A minibinder against a Lysinibacillus EF-hand domain-containing protein

Our starting design is an 80-residue minibinder, three helices behind an arginine-rich tail, set against an EF-hand domain-containing protein from Lysinibacillus. All structures and outcomes here are model predictions, and experiments could tell a different story.

The target: MRLTKGISGFDSDHLIEQDMRSFQSMVYHLVTSEQRAKALQFINQPHFVYMQAVIQLEDERLTILHHRLMPYIAFAKFDEDRSRFLTKDHLHKYFPMRKCLTADTLNTLLTRDKELHSLSEVEWKYISHFDSKTLGDVIFNYWD

The starting binder: RRRRRRQSIVDQVFAQNPDLTEAEKNQVYSLKKQLKKQLVPSLRSSSSSGDDLFNRFRQRFQQFARQFLQQVRRRRRRRQ

Computed backbone of the complex, before any changes:
């Protein structure tokens, strides 16, 4: 997967903000359509490059991430101070015109390949500062 | 893979100033966004590393946040 300049939220003036109200509507549709599902919380902190929807799905608490600047969706599970990405292929139907990223894609090691990734020098410097290891660490960041 | 969570510099300011209103918090977000757009490119050109860039930006943000909060406190005193 190729990372686009500005995906981190830095040097991103050329990117168009994604519709977060549409994201919320998709999550509500998901929880009304799935058995034993409910929306618990929406977290919309502007310094995060993504919005979060925390849902209960049967016996699992699931966090859905929507990138602010790319049509990217991720699924994650949070423990106290840690998180991990999940693959939820059966939920992709609830996010039309979005790209649901798999755990394998997001956990792919970030290579310093400037022919593959068109990230800015600012973004590469922040990757070094935060010791970002994977594509997911860059895509779904909160670097401030 | 499990990802470690970190407290952002914005969240540190809010933790140190629990009495901020939502409007004041929004002004802090706007200040950070403006500084990110205006200062980061300039600091990048003069910074030797990512650590240097981040630390210089953090210092500038904290300085401006302190000045903003001093103005908030002065306005509250005048209204008494």
């Amino acid at each position: 997967m190729r990372l686009t300049k500005g995906i981190s939220g830095f040097d991103s003036d050329h990117l168009i903000e994604q519709d977060m109200r549409s994201f919320q509507s998709m999550v509500y549709h998901l929880v009304t359509s799935e058995q034993r599902a409910k929306a618990l919380q929406f977290i919309n902190q502007p310094h995060f490059v993504y919005m979060q929807a925390v849902i209960q799905l049967e016996d699992e608490r699931l966090t859905i991430l929507h990138h602010r600047l790319m049509p990217y969706i991720a699924f994650a599970k949070f423990d106290e101070d840690r998180s991990r990405f999940l693959t939820k292929d059966h939920l992709h139907k609830y996010f039309p015109m979005r790209k649901c990223l798999t755990a394998d894609t997001l956990n792919t090691l970030l290579t310093r390949d400037k022919e593959l990734h068109s990230l800015s020098e600012v973004e590469w410097k922040y990757i070094s500062h935060f010791d970002s290891k994977t594509l997911g660490d860059v895509i779904f960041n909160y670097w401030d | 893979r499990r990802r470690r969570r970190r407290q952002s510099i914005v969240d540190q300011v809010f933790a140190q100033n629990p009495d901020l209103t939502e409007a004041e918090k929004n002004q802090v977000y706007s200040l950070k966004k403006q500084l990110k757009k205006q200062l980061v490119p300039s600091l990048r050109s003069s910074s030797s590393s990512g650590d240097d860039l981040f630390n210089r930006f953090r210092q500038r943000f904290q300085q401006f946040a302190r000045q903003f909060l001093q103005q908030v406190r002065r306005r509250r005193r005048r209204r008494q």

The binder's tail runs along target residues F78 to F85. Its first helix meets the target's H47 and terminal D144, its second covers F10 and V122, and its third leans on Y126 and H129. Edits always name binder residues, and each variant is built on and compared with the current lead, initially this design.

We begin with R1K, R44H and F54Y, and predicted affinity decreases. K1 touches target N107, H44 hydrogen-bonds to target D11, and Y54 adds target F130 to its neighbours. These added contacts do not explain the loss.

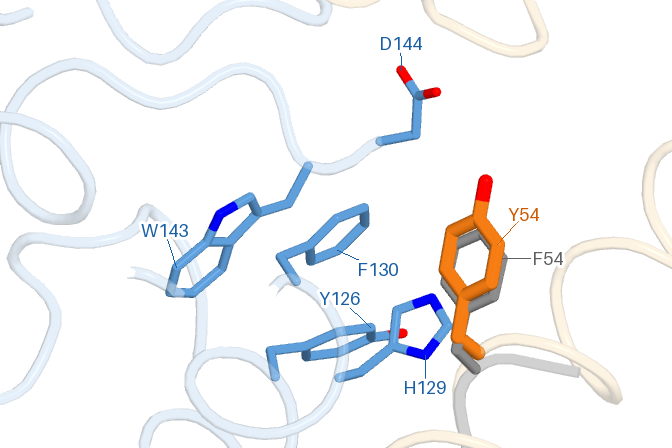
F54Y near target Y126, H129 and F130, with the old side chain gray, the new one orange and target residues blue. These views use one predicted model apiece and draw its polar contacts as dashes; a bond that most other predictions lack is treated as absent in the text.

R5G with S8T leaves predicted binding about level. Glycine gives up target F78 and D81 but makes a backbone hydrogen bond to Y142. Threonine keeps serine's bonds to target H47 and D144 and fits more closely around them, so gains may offset losses.

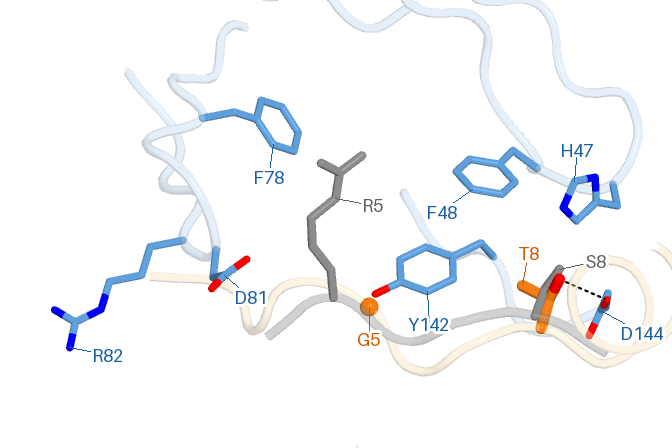
S8T and R5G among target H47, F78, D81, Y142 and D144.

R1Q, R44K and F54H together come out behind in the prediction. Q1 hardly engages, K44 lies along target E121, V122 and K125, and H54 hydrogen-bonds to target Y126. Elsewhere, the binder's R6 and D11 lose hydrogen bonds to target Y142 and H47, which may contribute.

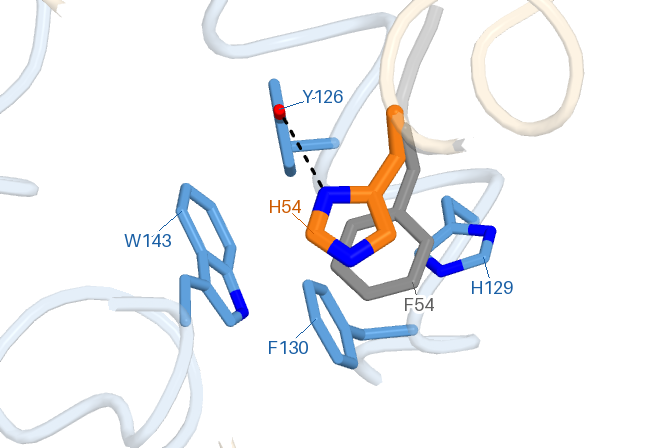
F54H beside target Y126, H129 and F130.

Combining R5M, K32R and G50Q is predicted to diminish binding. Methionine keeps the backbone bond to target D81 and spreads onto R82, S83 and Y142. R32 trades target D144 for H47 and the W143 backbone, while Q50 reaches target K125. The broader contact offers no clear reason for the drop.

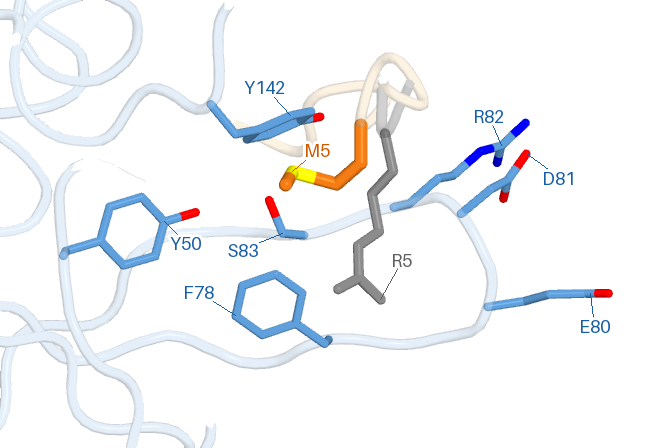
R5M with target F78, D81, R82, S83 and Y142.

With R1L and R5G, predicted affinity is essentially unchanged. G5 makes no lasting contact, but L1 settles against target F78 and F85, good partners for a hydrophobic side chain, and its backbone bonds to S83. The tail seems able to swap one grip for another.

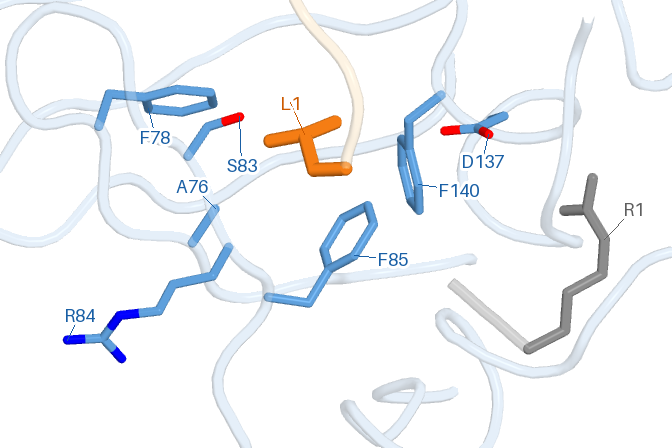
R1L near target F78, S83 and F85, with the old binder laid onto the new pose.

The variant R5L, V10L and V40A is predicted to bind far more weakly. L5 retains the hold on target F78 and D81, and L10 gains H47. Alanine at 40, however, leaves target F10 and only grazes V122. Losing that hydrophobic cover is a plausible cause, though untested alone.

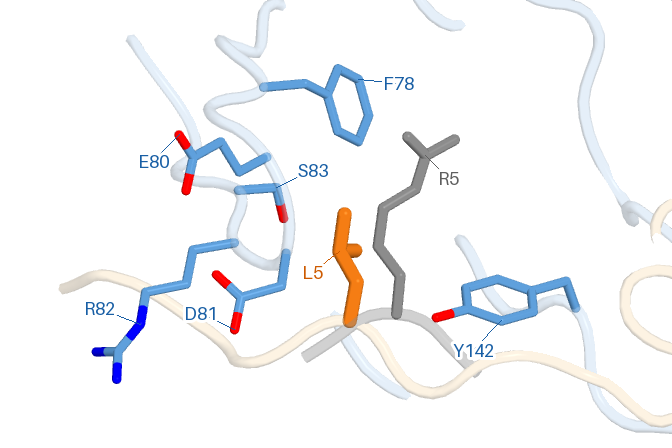
R5L beside target F78, D81, R82 and S83.

For R3E, Y29F and F54W, predicted affinity decreases sharply. R3 had a salt bridge to target D137, a backbone bond to S83 and contact with F85. Glutamate keeps none, perhaps repelled by the aspartate. F29 stays on target P46 and H47, and the bulkier W54 extends to F130 and D144.

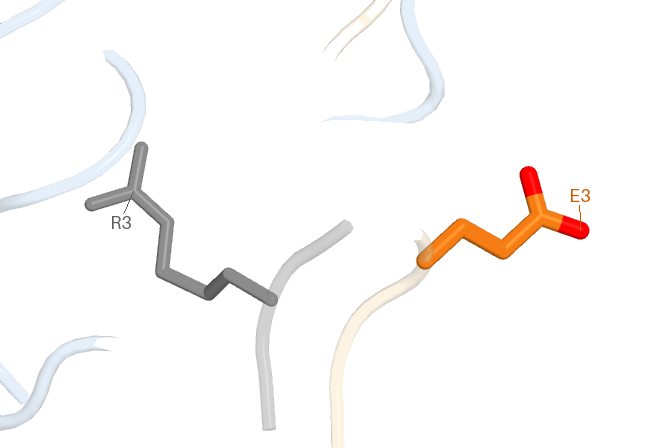
R3E, with the old binder laid onto the new pose and no target residue close enough to draw.

R3H and K37M make little difference to the prediction. Histidine preserves the contacts with target S83 and F85 and replaces the salt bridge with hydrogen bonds to D137 and N107. A hydrogen-bond donor apparently suffices here. Position 37 has no stable target contact before or after.

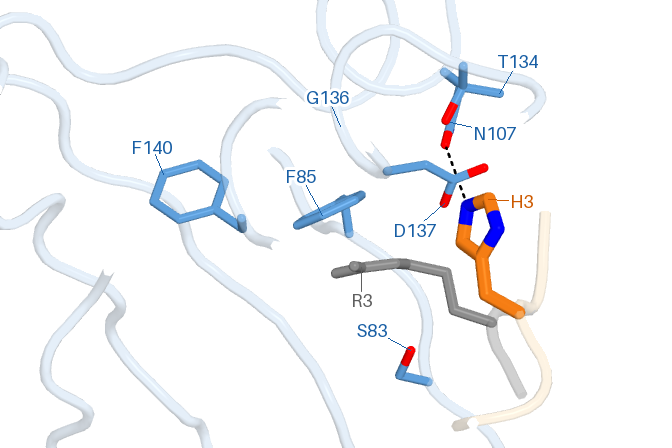
R3H among target S83, F85, N107 and D137.

Next, R3M, Y29L and F54H score far below the current lead in predicted binding. The model cannot place this binder reliably, so we have no new contacts to read. The edits remove the charge facing target D137 and alter the rings against P46 and Y126.

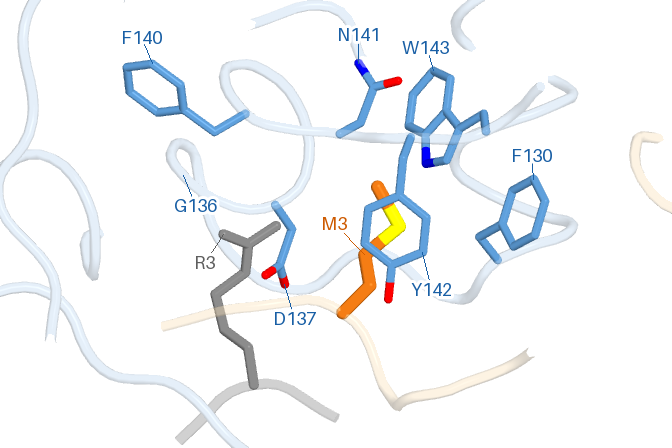
R3M near target D137, F140 and Y142, with the variant laid onto the earlier design's pose.

R5L, F54M and F57L are predicted to diminish binding greatly, and the placement is again uncertain. The binder's third helix loses aromatic rings, including the one against target Y126 and H129. Flexible methionine may match those flat side chains poorly.

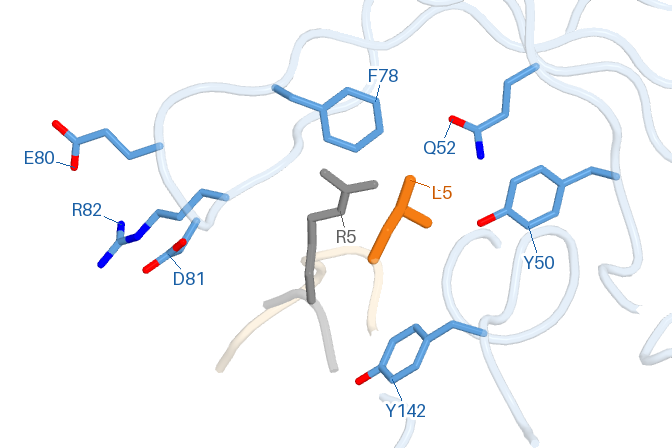
R5L near target F78, D81 and Y142.

With R2L, K36R and D51E, predicted affinity increases. Leucine at 2 gives up a salt bridge to target D79 but stays against R84, without putting positive charge beside positive charge. R36 keeps target F10, and the longer E51 rests against H129 while retaining its hydrogen bond. Relieved repulsion and a closer fit could both help. All three edits carry forward into the new current lead.

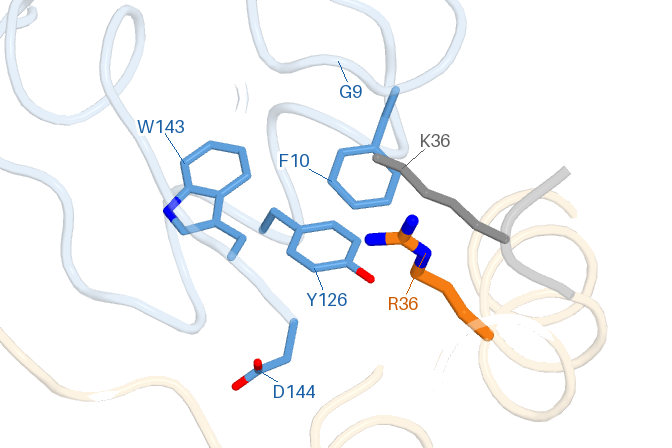
K36R beside target F10, W143 and D144.

R6W with R44M falls far behind this lead in the prediction. Tryptophan lies against target F130 and Y142, but methionine cannot keep the salt bridge that R44 now makes with target D11. The binder shifts, and its V40 leaves target F10. Either the added bulk or the lost charge could be responsible.

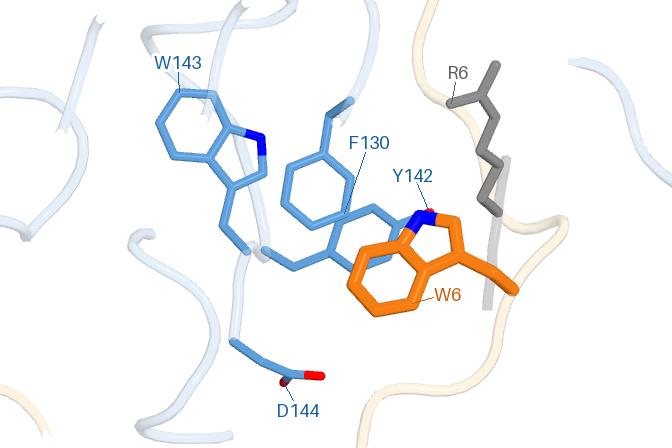
R6W near target F130, Y142 and D144.

Predicted binding is also much weaker for R5K, Y29P and F57M. K5 keeps only the backbone bond to target D81, P29 loses H47, and M57 leaves D144. The binder's L43 also releases target K125 and Y126. Proline lacks a backbone NH and may disturb the second helix.

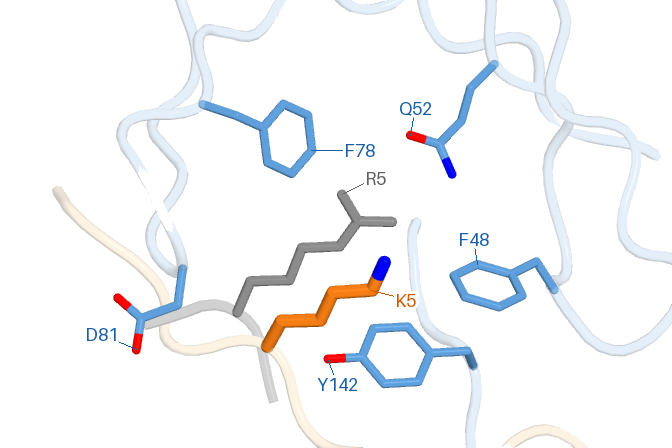
R5K beside target F78, D81 and Y142.

K32H and F64D are predicted to boost binding. Histidine sits against target D144, which the current lead's lysine only brushes, and the binder's R5 gains contacts with target D79, R82 and S83. Position 64 has no lasting target contact in either form, so any effect there is probably indirect. We cannot divide the credit, and both edits join the current lead.

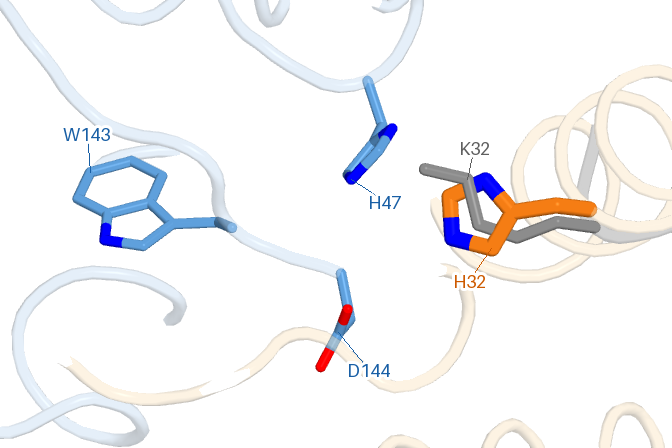
K32H with target H47, W143 and D144.

After L39R and R44K, predicted affinity decreases steeply, and no trustworthy binding arrangement emerges. Arginine replaces a leucine at the edge of target Y126, and lysine may not reproduce R44's pairing with target D11. Both explanations are tentative.

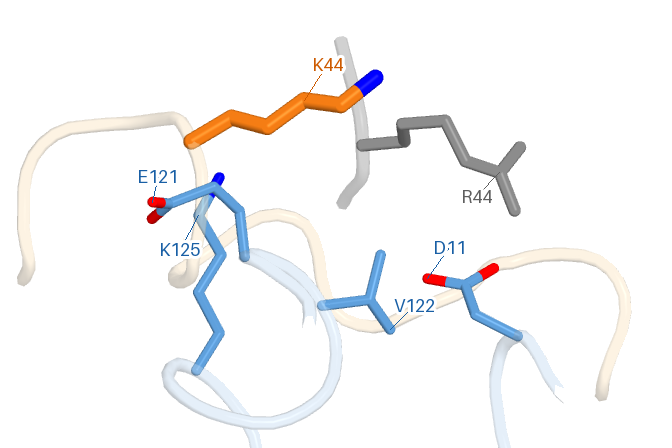
R44K near target D11, E121 and V122, with the variant laid onto the earlier design's pose.

The pair R4M and R5D is predicted to bind much more weakly. D5 loses all of arginine's contacts along target F78 to S83, and the binding arrangement shifts, with M4 now on target V49 and R68. Since glycine was tolerated at 5 earlier, repulsion from the acidic D79, E80 and D81 of the target is a likelier culprit than the missing arginine alone.

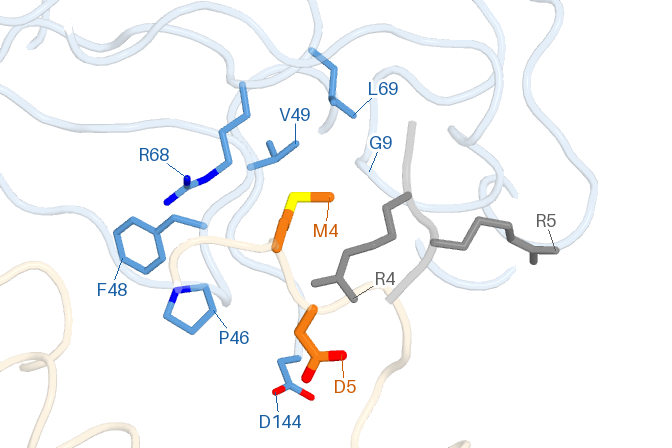
R5D and R4M near target P46, V49 and R68, with the old binder laid onto the new pose.

V10A with R44N comes out far behind in the prediction. Alanine no longer reaches target H47, while asparagine stays on V122 but loses the salt bridge to target D11. Both side chains may simply be too short.

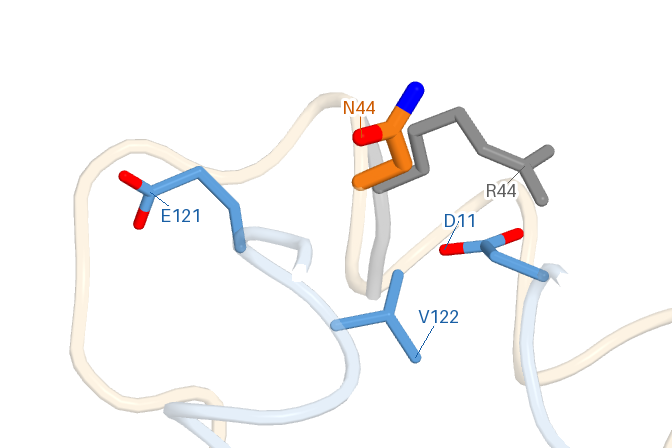
R44N beside target D11, E121 and V122.

The best design overall carries R2L, K32H, K36R, D51E and F64D. It is predicted to bind far more tightly than the start, with a confidently modelled interface.

Its sequence: RLRRRRQSIVDQVFAQNPDLTEAEKNQVYSLHKQLRKQLVPSLRSSSSSGEDLFNRFRQRFQQDARQFLQQVRRRRRRRQ

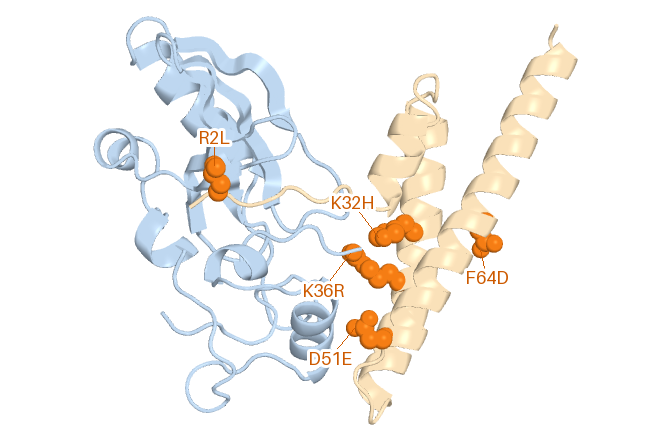
The final complex, with the target pale blue, the binder pale orange and side chains that differ from the start as orange spheres.

So what does this target want? In the binder's tail, the predictions favor an uncharged residue at 2 beside target R84, and arginine or histidine at 3 facing D137. Position 5 can hold arginine or, in some combinations, glycine, but acids at 3 or 5 accompany large losses.

Along the helices, the predictions favor valine at 10 on target H47, histidine at 32 on D144, arginine at 36 and valine at 40 over F10, and glutamate at 51 on H129. They also favor keeping the binder's Y29 on target P46, R44 against target D11 and V122, and F54 on target Y126 and H129. Every variant replacing one of those three falls behind, and so do those shrinking V10 or V40. Because edits always come in groups, these preferences remain inferences, and extra contacts alone are no guarantee of better predicted binding.